# A nanobody against a PH domain-like protein

The target is a PH domain-like protein from Neocallimastigaceae.

Target sequence: MDTAQKHAINLSVLKRYDNSITTIIESSSHVVVYSFEPSLQTWKKKGIEGTMFIFRRTKEPTTGFLVMNRLTPDNLIVYITSNMEIEISGDFVIYKTADDDVNGLWIYEAKDRERVGALLQEYALKI

Starting nanobody, numbered sequentially along the chain: QVQLQESGGGLVQAGGSLRLSCAASGRTYSIIIVGWFRQAPGKEREFVAAINQIDGETNYADSVKGRFTISRDNAKNTVYLQMNSLKPEDTAVYYCAAKNSSRTESKYQYWGQGTQVTVSS

Folding the sequences together gives this model.
Amino acid sequence: MDTAQKHAINLSVLKRYDNSITTIIESSSHVVVYSFEPSLQTWKKKGIEGTMFIFRRTKEPTTGFLVMNRLTPDNLIVYITSNMEIEISGDFVIYKTADDDVNGLWIYEAKDRERVGALLQEYALKI
Amino acid sequence: QVQLQESGGGLVQAGGSLRLSCAASGRTYSIIIVGWFRQAPGKEREFVAAINQIDGETNYADSVKGRFTISRDNAKNTVYLQMNSLKPEDTAVYYCAAKNSSRTESKYQYWGQGTQVTVSS
Repeated sequence: MDTAQKHAINLSVLKRYDNSITTIIESSSHVVVYSFEPSLQTWKKKGIEGTMFIFRRTKEPTTGFLVMNRLTPDNLIVYITSNMEIEISGDFVIYKTADDDVNGLWIYEAKDRERVGALLQEYALKI
Repeated sequence: QVQLQESGGGLVQAGGSLRLSCAASGRTYSIIIVGWFRQAPGKEREFVAAINQIDGETNYADSVKGRFTISRDNAKNTVYLQMNSLKPEDTAVYYCAAKNSSRTESKYQYWGQGTQVTVSS
């Protein structure tokens, strides 16, 4: 099937989780989600890995990302708020939520890391 | 943002043992690799050992393999270098360094001030 058909199928799948999603901005085929445990000072896998989609939607926050989990039915969905801290650390795109939870996206494709990180930083900018 | 402080250096006789410590502070979640380097007088700084903070994978320079062991205590934000069977040629200033990438070609971004190790014959 062509790229446009795959895009439409992926969008319809995303809309099952959030029907306000209108657009897939970017994707990366193999992303593993980690969380940082401050008491142990270590990174731990969250049991979520699969294709990541950066999306736009009609509700605020208007952008977010989803990791389509291939391990269990429990996906990750994160809405990008203003002032969300995003750091690109070579192997990880690190994002920090408002409750000070620190999380990491391990992005298998090296060419995707800077692009994904830069997009997330752009959408988190405060104006 | 990340500060590294070495300790544990000193004078030791050939064949002896010494354990170096590297304590990290600041934004410690940014640290992916911690390594040890050394520089003897008149020589280039050289790689000694490194440990990956996520999976614990270790790498060693051939000159120290089997004699040195790198390890970590994440709860203390500390990486150790256990140095056994020390030789006079191990005499150097030992530096702790850290980087935010596991890629071999990436550069170490954070450096300690160094700790002197002197091995007498």

Every structure and every effect on binding described here comes from computation, not experiment.

## CDR1 and the far end of CDR3

The first variant changes Y to L at binder position 29, and predicted binding goes down. Y29 lies against target F36, W43, I94 and V102, and its backbone hydrogen-bonds to W43. With leucine, the binder cannot be placed reliably, which suggests that this hydrophobic patch needs a large ring.

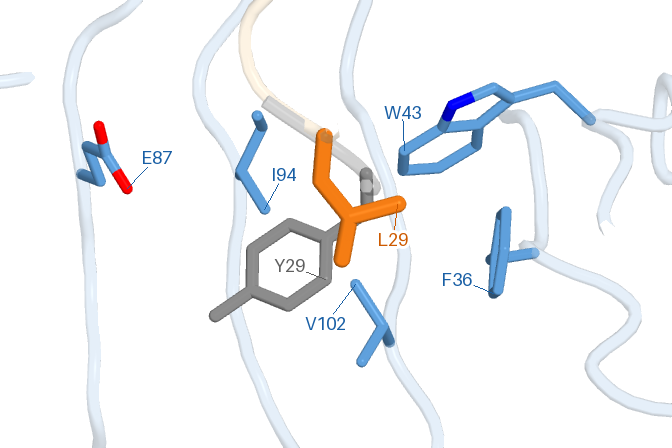
Y to L at position 29 beside target F36, W43, E87, I94 and V102, with the old side chain gray, the new one orange and target residues blue. Here and below, any dashes link polar atoms that lie close in one sampled model; the discussion ignores those that don't recur across predictions.

With K to E at position 107, the binder is predicted to perform like the working design. Neither side chain makes a lasting target contact, which probably explains why reversing the charge matters so little. Binder N100 gains a backbone hydrogen bond to target S89, but K107 stays.

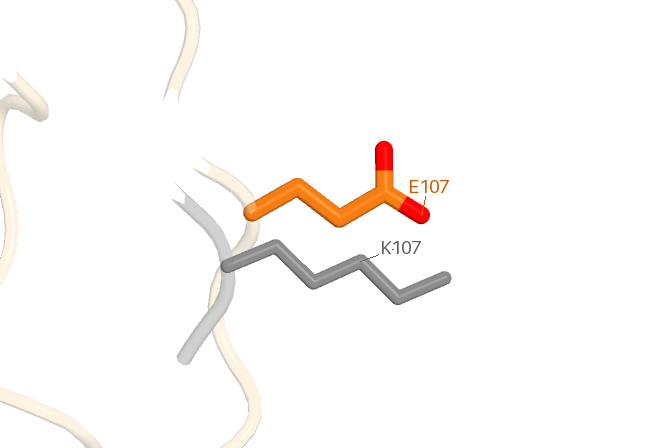
K to E at position 107, with no target residue near enough to draw.

Should S to L at position 30 and K to T at position 107 be adopted, the target is expected to be held far more tightly. S30 only grazes target E87, while leucine also brushes S89 and I94; T107 stays clear of the target. Elsewhere, binder Y29 now meets target K96, and binder R103 forms a salt bridge with target D91. Leucine may help settle CDR1, but neither change is tested alone. Both enter the working design.

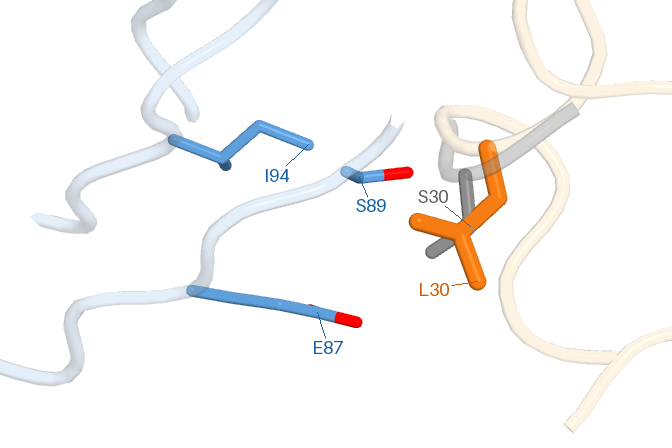
S to L at position 30, near target E87, S89 and I94.

## CDR2, CDR3 and their neighbours in CDR1

Applied together, G to E at position 56, N to D at 100, S to A at 102 and T to E at 104 are predicted to benefit binding. Where N100 hydrogen-bonds to target S89, D100 rests against it and bonds to the backbones of G90 and D91. A102 makes a backbone hydrogen bond to D91, which S102 only skims in the working design. Neither glutamate engages the target.

Binder Y29 also gains a hydrogen bond to target E87, and framework R72 engages target Q41. The credit cannot be divided, and all four changes are carried forward.

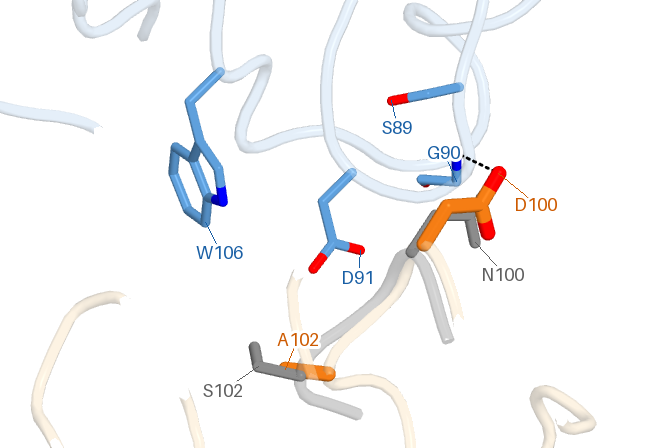
N to D at position 100 and S to A at 102, with target S89, G90, D91 and W106.

The thing to know about I to A at position 54 is that it weakens the modelled interaction. Isoleucine sits against the rings of target W43 and F92, whereas alanine reaches neither and only grazes T42. The lost hydrophobic contact is the likely cost, and I54 stays.

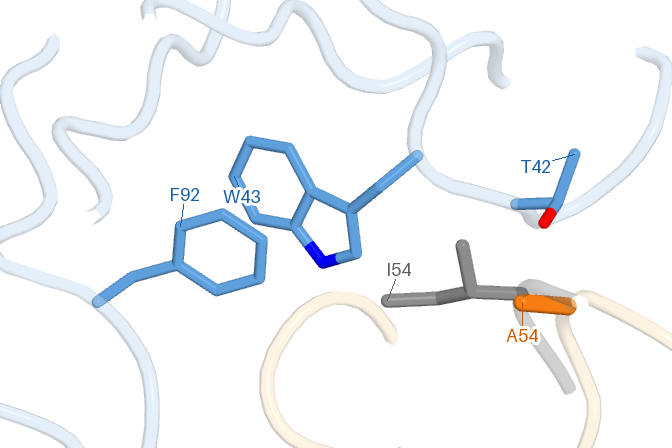
I to A at position 54, with target T42, W43 and F92.

Under T to I at position 28 and D to N at position 100, predicted binding is impaired. Isoleucine touches target F36 and Q41 but cannot supply threonine's hydrogen bond to Q41. N100 trades the bonds to target G90 and D91 for one to S89, and binder Y29 loses its bond to target E87. Either change could be responsible, and neither is kept.

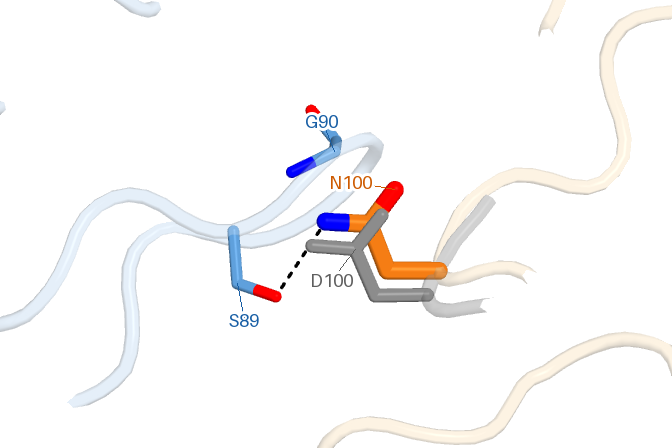
D to N at position 100, beside target S89 and G90.

For R to N at position 27, I to K at 54, A to P at 102 and R to G at 103, the prediction is that binding falls sharply. No dependable arrangement of the complex emerges. The changes remove the arginines that pair with target E87 and D91, put a charge where I54 meets aromatic rings, and constrain the CDR3 backbone with proline. Any of these might hurt, and the set is dropped.

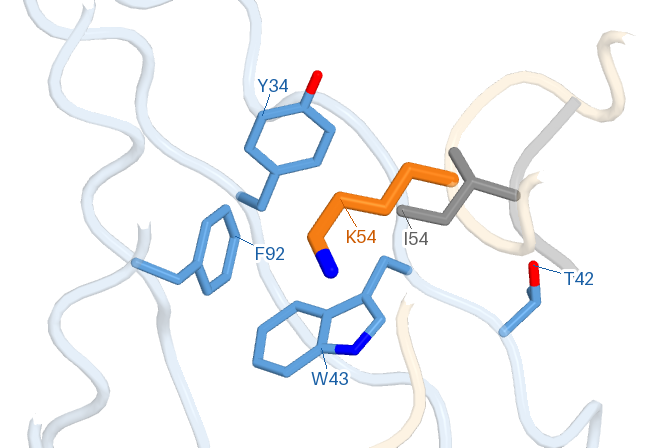
I to K at position 54, with target Y34, T42, W43 and F92.

With Y to L at position 29 and I to L at position 32, the binder is predicted to underperform the working design. L29 keeps target F36, W43 and the backbone hydrogen bond, but loses I94, V102, K96 and E87. L32 retains isoleucine's contact with target F92 and adds D91. Given the first variant, losing tyrosine is the likelier cause. Both changes are set aside.

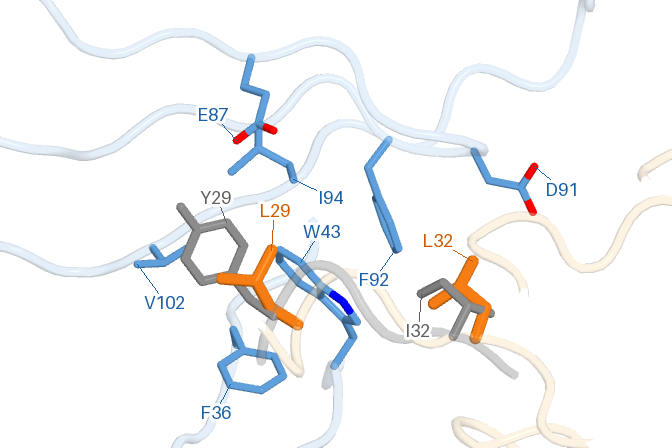
Y to L at position 29 and I to L at 32, with target F36, W43, F92 and I94 among the residues drawn.

If R to S at position 27, Q to L at 53, A to Y at 102 and R to D at 103 are adopted, the computed hold on the target is far weaker. L53 and Y102 preserve the backbone hydrogen bonds to target T42 and D91, but the salt bridges from binder R27 to target E87 and from R103 to D91 disappear. Framework N74 also leaves target L40. The missing charge pairs are plausible causes, though neither is isolated, and nothing is kept.

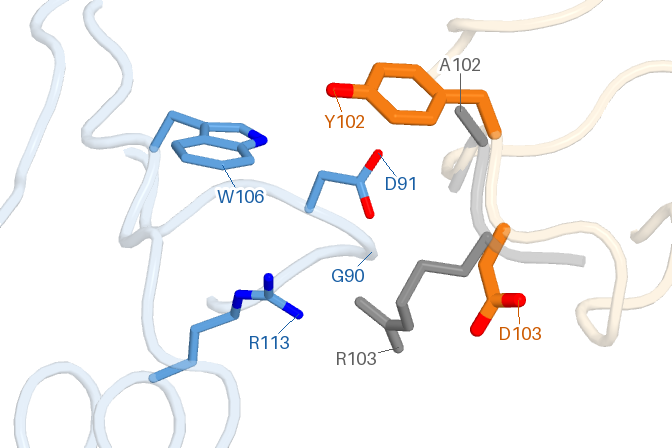
R to D at position 103 and A to Y at 102, with target G90, D91, W106 and R113.

## The target's S89 to D91 loop and the aromatic patch

Applied alone, D to N at position 100 is predicted to be about neutral, and D100 stays. Asparagine keeps the backbone bond to target D91 and exchanges the bond to G90 for one to S89. This points to isoleucine at 28 as the likelier liability in the earlier pair. Binder Y29 also loses its bond to target E87, apparently at little cost.

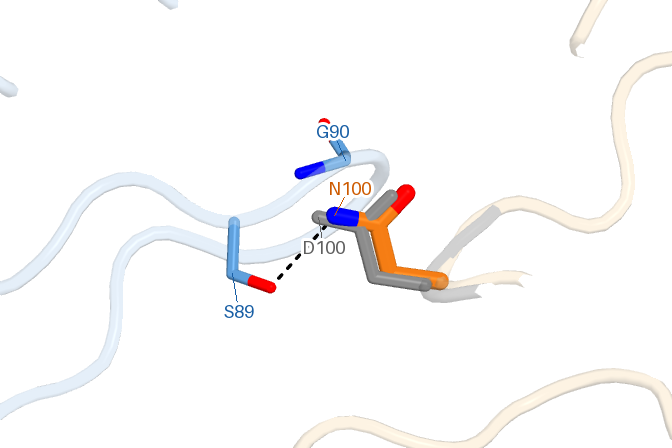
D to N at position 100, with target S89 and G90.

Changing Y to F at position 29 weakens the predicted interaction. Phenylalanine preserves the ring's contacts and the backbone bond to target W43, but has no hydroxyl to bond with E87 and K96. Binder R72 also loosens against target Q41. The site seems to reward a ring with a polar tip, so tyrosine remains.

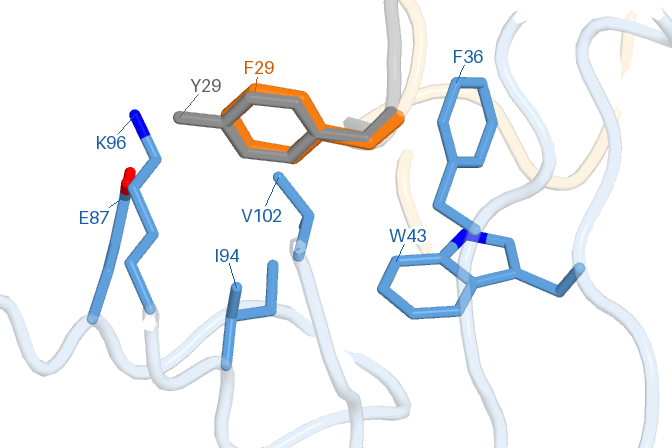
Y to F at position 29, among target F36, W43, E87, I94, K96 and V102.

Modelled binding under S to G at position 101 is impaired. Serine nestles against target G90 and hydrogen-bonds to D91, while glycine makes only glancing contact with either. Binder D100 and R103 pick up contacts with this loop, but these apparently do not offset the missing hydroxyl and perhaps a floppier CDR3. Serine stays.

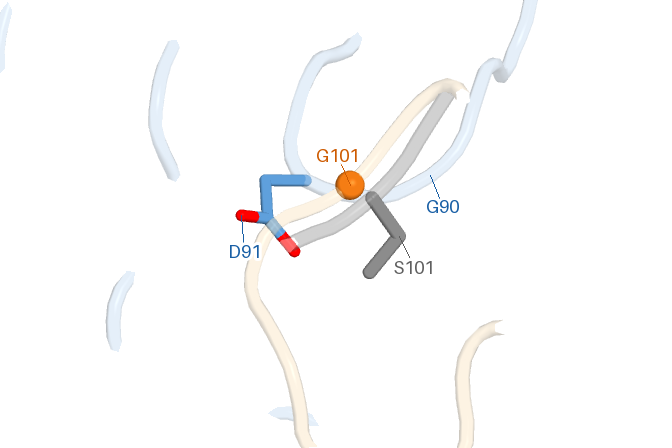
S to G at position 101, beside target G90 and D91.

## Around target Q41, W43 and D91

For T to Q at position 28, predicted binding is down. Glutamine is polar, yet it only skims target F36 and Q41 and does not reproduce threonine's hydrogen bond. Framework N77 loses its own bond to Q41, and R72 no longer lies against that residue. A short hydroxyl side chain seems to fit this network best, and T28 is retained.

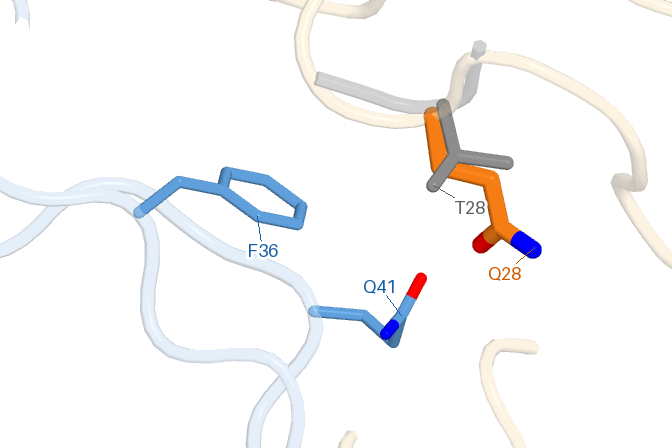
T to Q at position 28, near target F36 and Q41.

With I to W at position 54, the binder is expected to fall far behind the working design. Tryptophan keeps target F92 and reaches Y34 and W106, but gives up W43, while binder Y29 and R72 lose contacts elsewhere. Since alanine also fares worse, fit probably matters more than sheer hydrophobic area. Isoleucine stays.

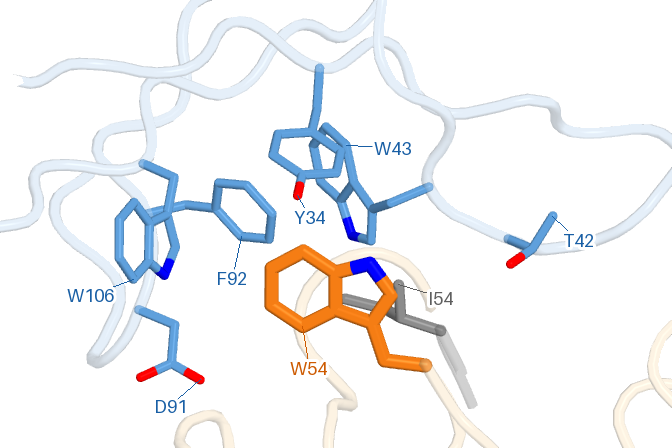
I to W at position 54, with target Y34, W43, F92 and W106 among the residues drawn.

Should Q to T at position 53 be adopted, the target is predicted to be held more tightly. Both residues make the same backbone hydrogen bond to target T42, so the contacts do not explain the gain. Threonine's branched side chain might steady CDR2. It joins the working design.

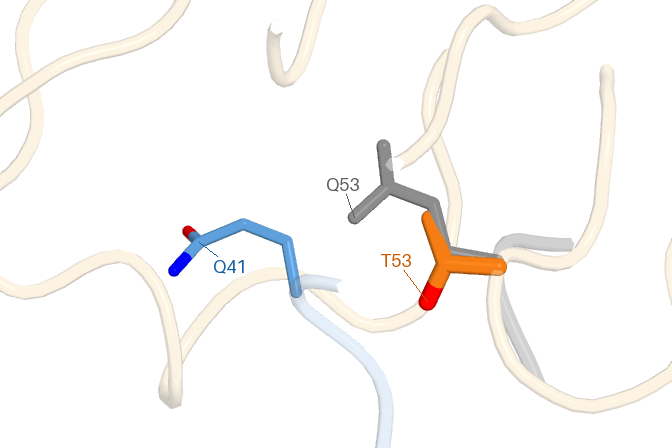
Q to T at position 53, near target Q41.

Applied to this updated binder, D to N at position 100 is again predicted to be roughly neutral. Asparagine hydrogen-bonds to target S89 and gives up the bonds to G90 and D91. The negative charge appears dispensable, although D100 is retained.

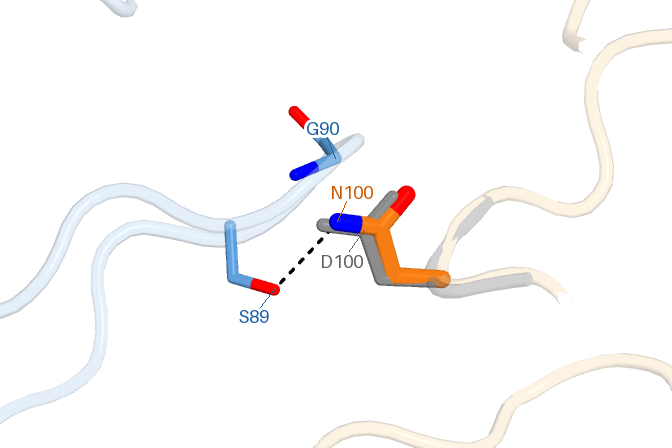
D to N at position 100, next to target S89 and G90.

Changing S to L at position 101 greatly weakens the predicted interaction. Serine's close fit to target G90 and bond to D91 give way to a complex that cannot be modelled with confidence. Leucine is probably too bulky here and, like glycine, offers D91 no hydroxyl. It is not kept.

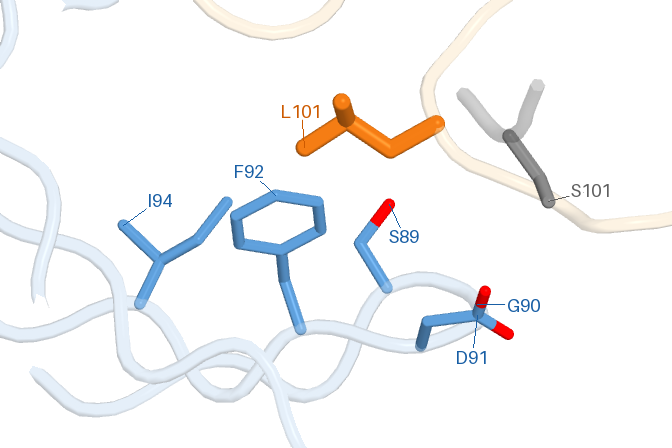
S to L at position 101, with target S89, G90, D91, F92 and I94.

## The whole interface

The best design overall is the variant that introduces T53, which also carries L30, E56, D100, A102, E104 and T107. Its interface is modelled with confidence, and its predicted binding is far better than that of the start.

Final sequence: QVQLQESGGGLVQAGGSLRLSCAASGRTYLIIIVGWFRQAPGKEREFVAAINTIDEETNYADSVKGRFTISRDNAKNTVYLQMNSLKPEDTAVYYCAAKDSAREESTYQYWGQGTQVTVSS

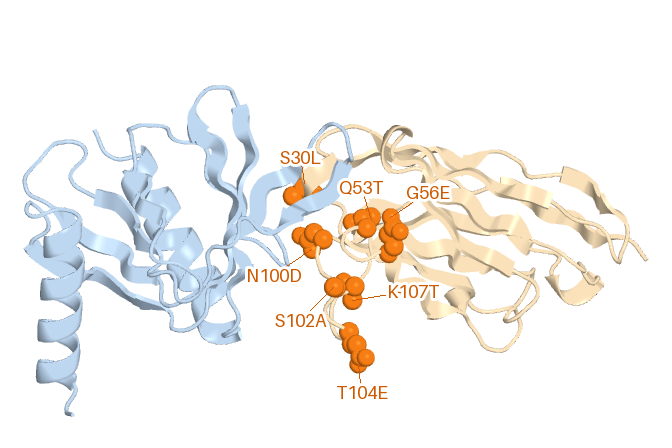
The final complex, with the target pale blue, the binder pale orange and side chains that differ from the start as orange spheres.

The predictions favor tyrosine at binder position 29, with its ring on target F36, W43, I94 and V102 and its hydroxyl near K96 and E87. They favor a medium-sized hydrophobic residue, isoleucine, at 54 against target W43 and F92, with binder I32 also meeting F92. Polar contacts call for small hydroxyl side chains: threonine at 28 for target Q41, supported by framework R72 and N77, and serine at 101 for target D91.

Threonine is preferred over glutamine at 53, and position 100 accepts aspartate or asparagine. Leucine at 30 and the arginines at 27 and 103, which pair with target E87 and D91, look worth keeping, though that evidence comes only from combined changes. The predictions argue against trimming Y29, replacing I54 with something much smaller or larger, and removing the hydroxyl at 28 or 101.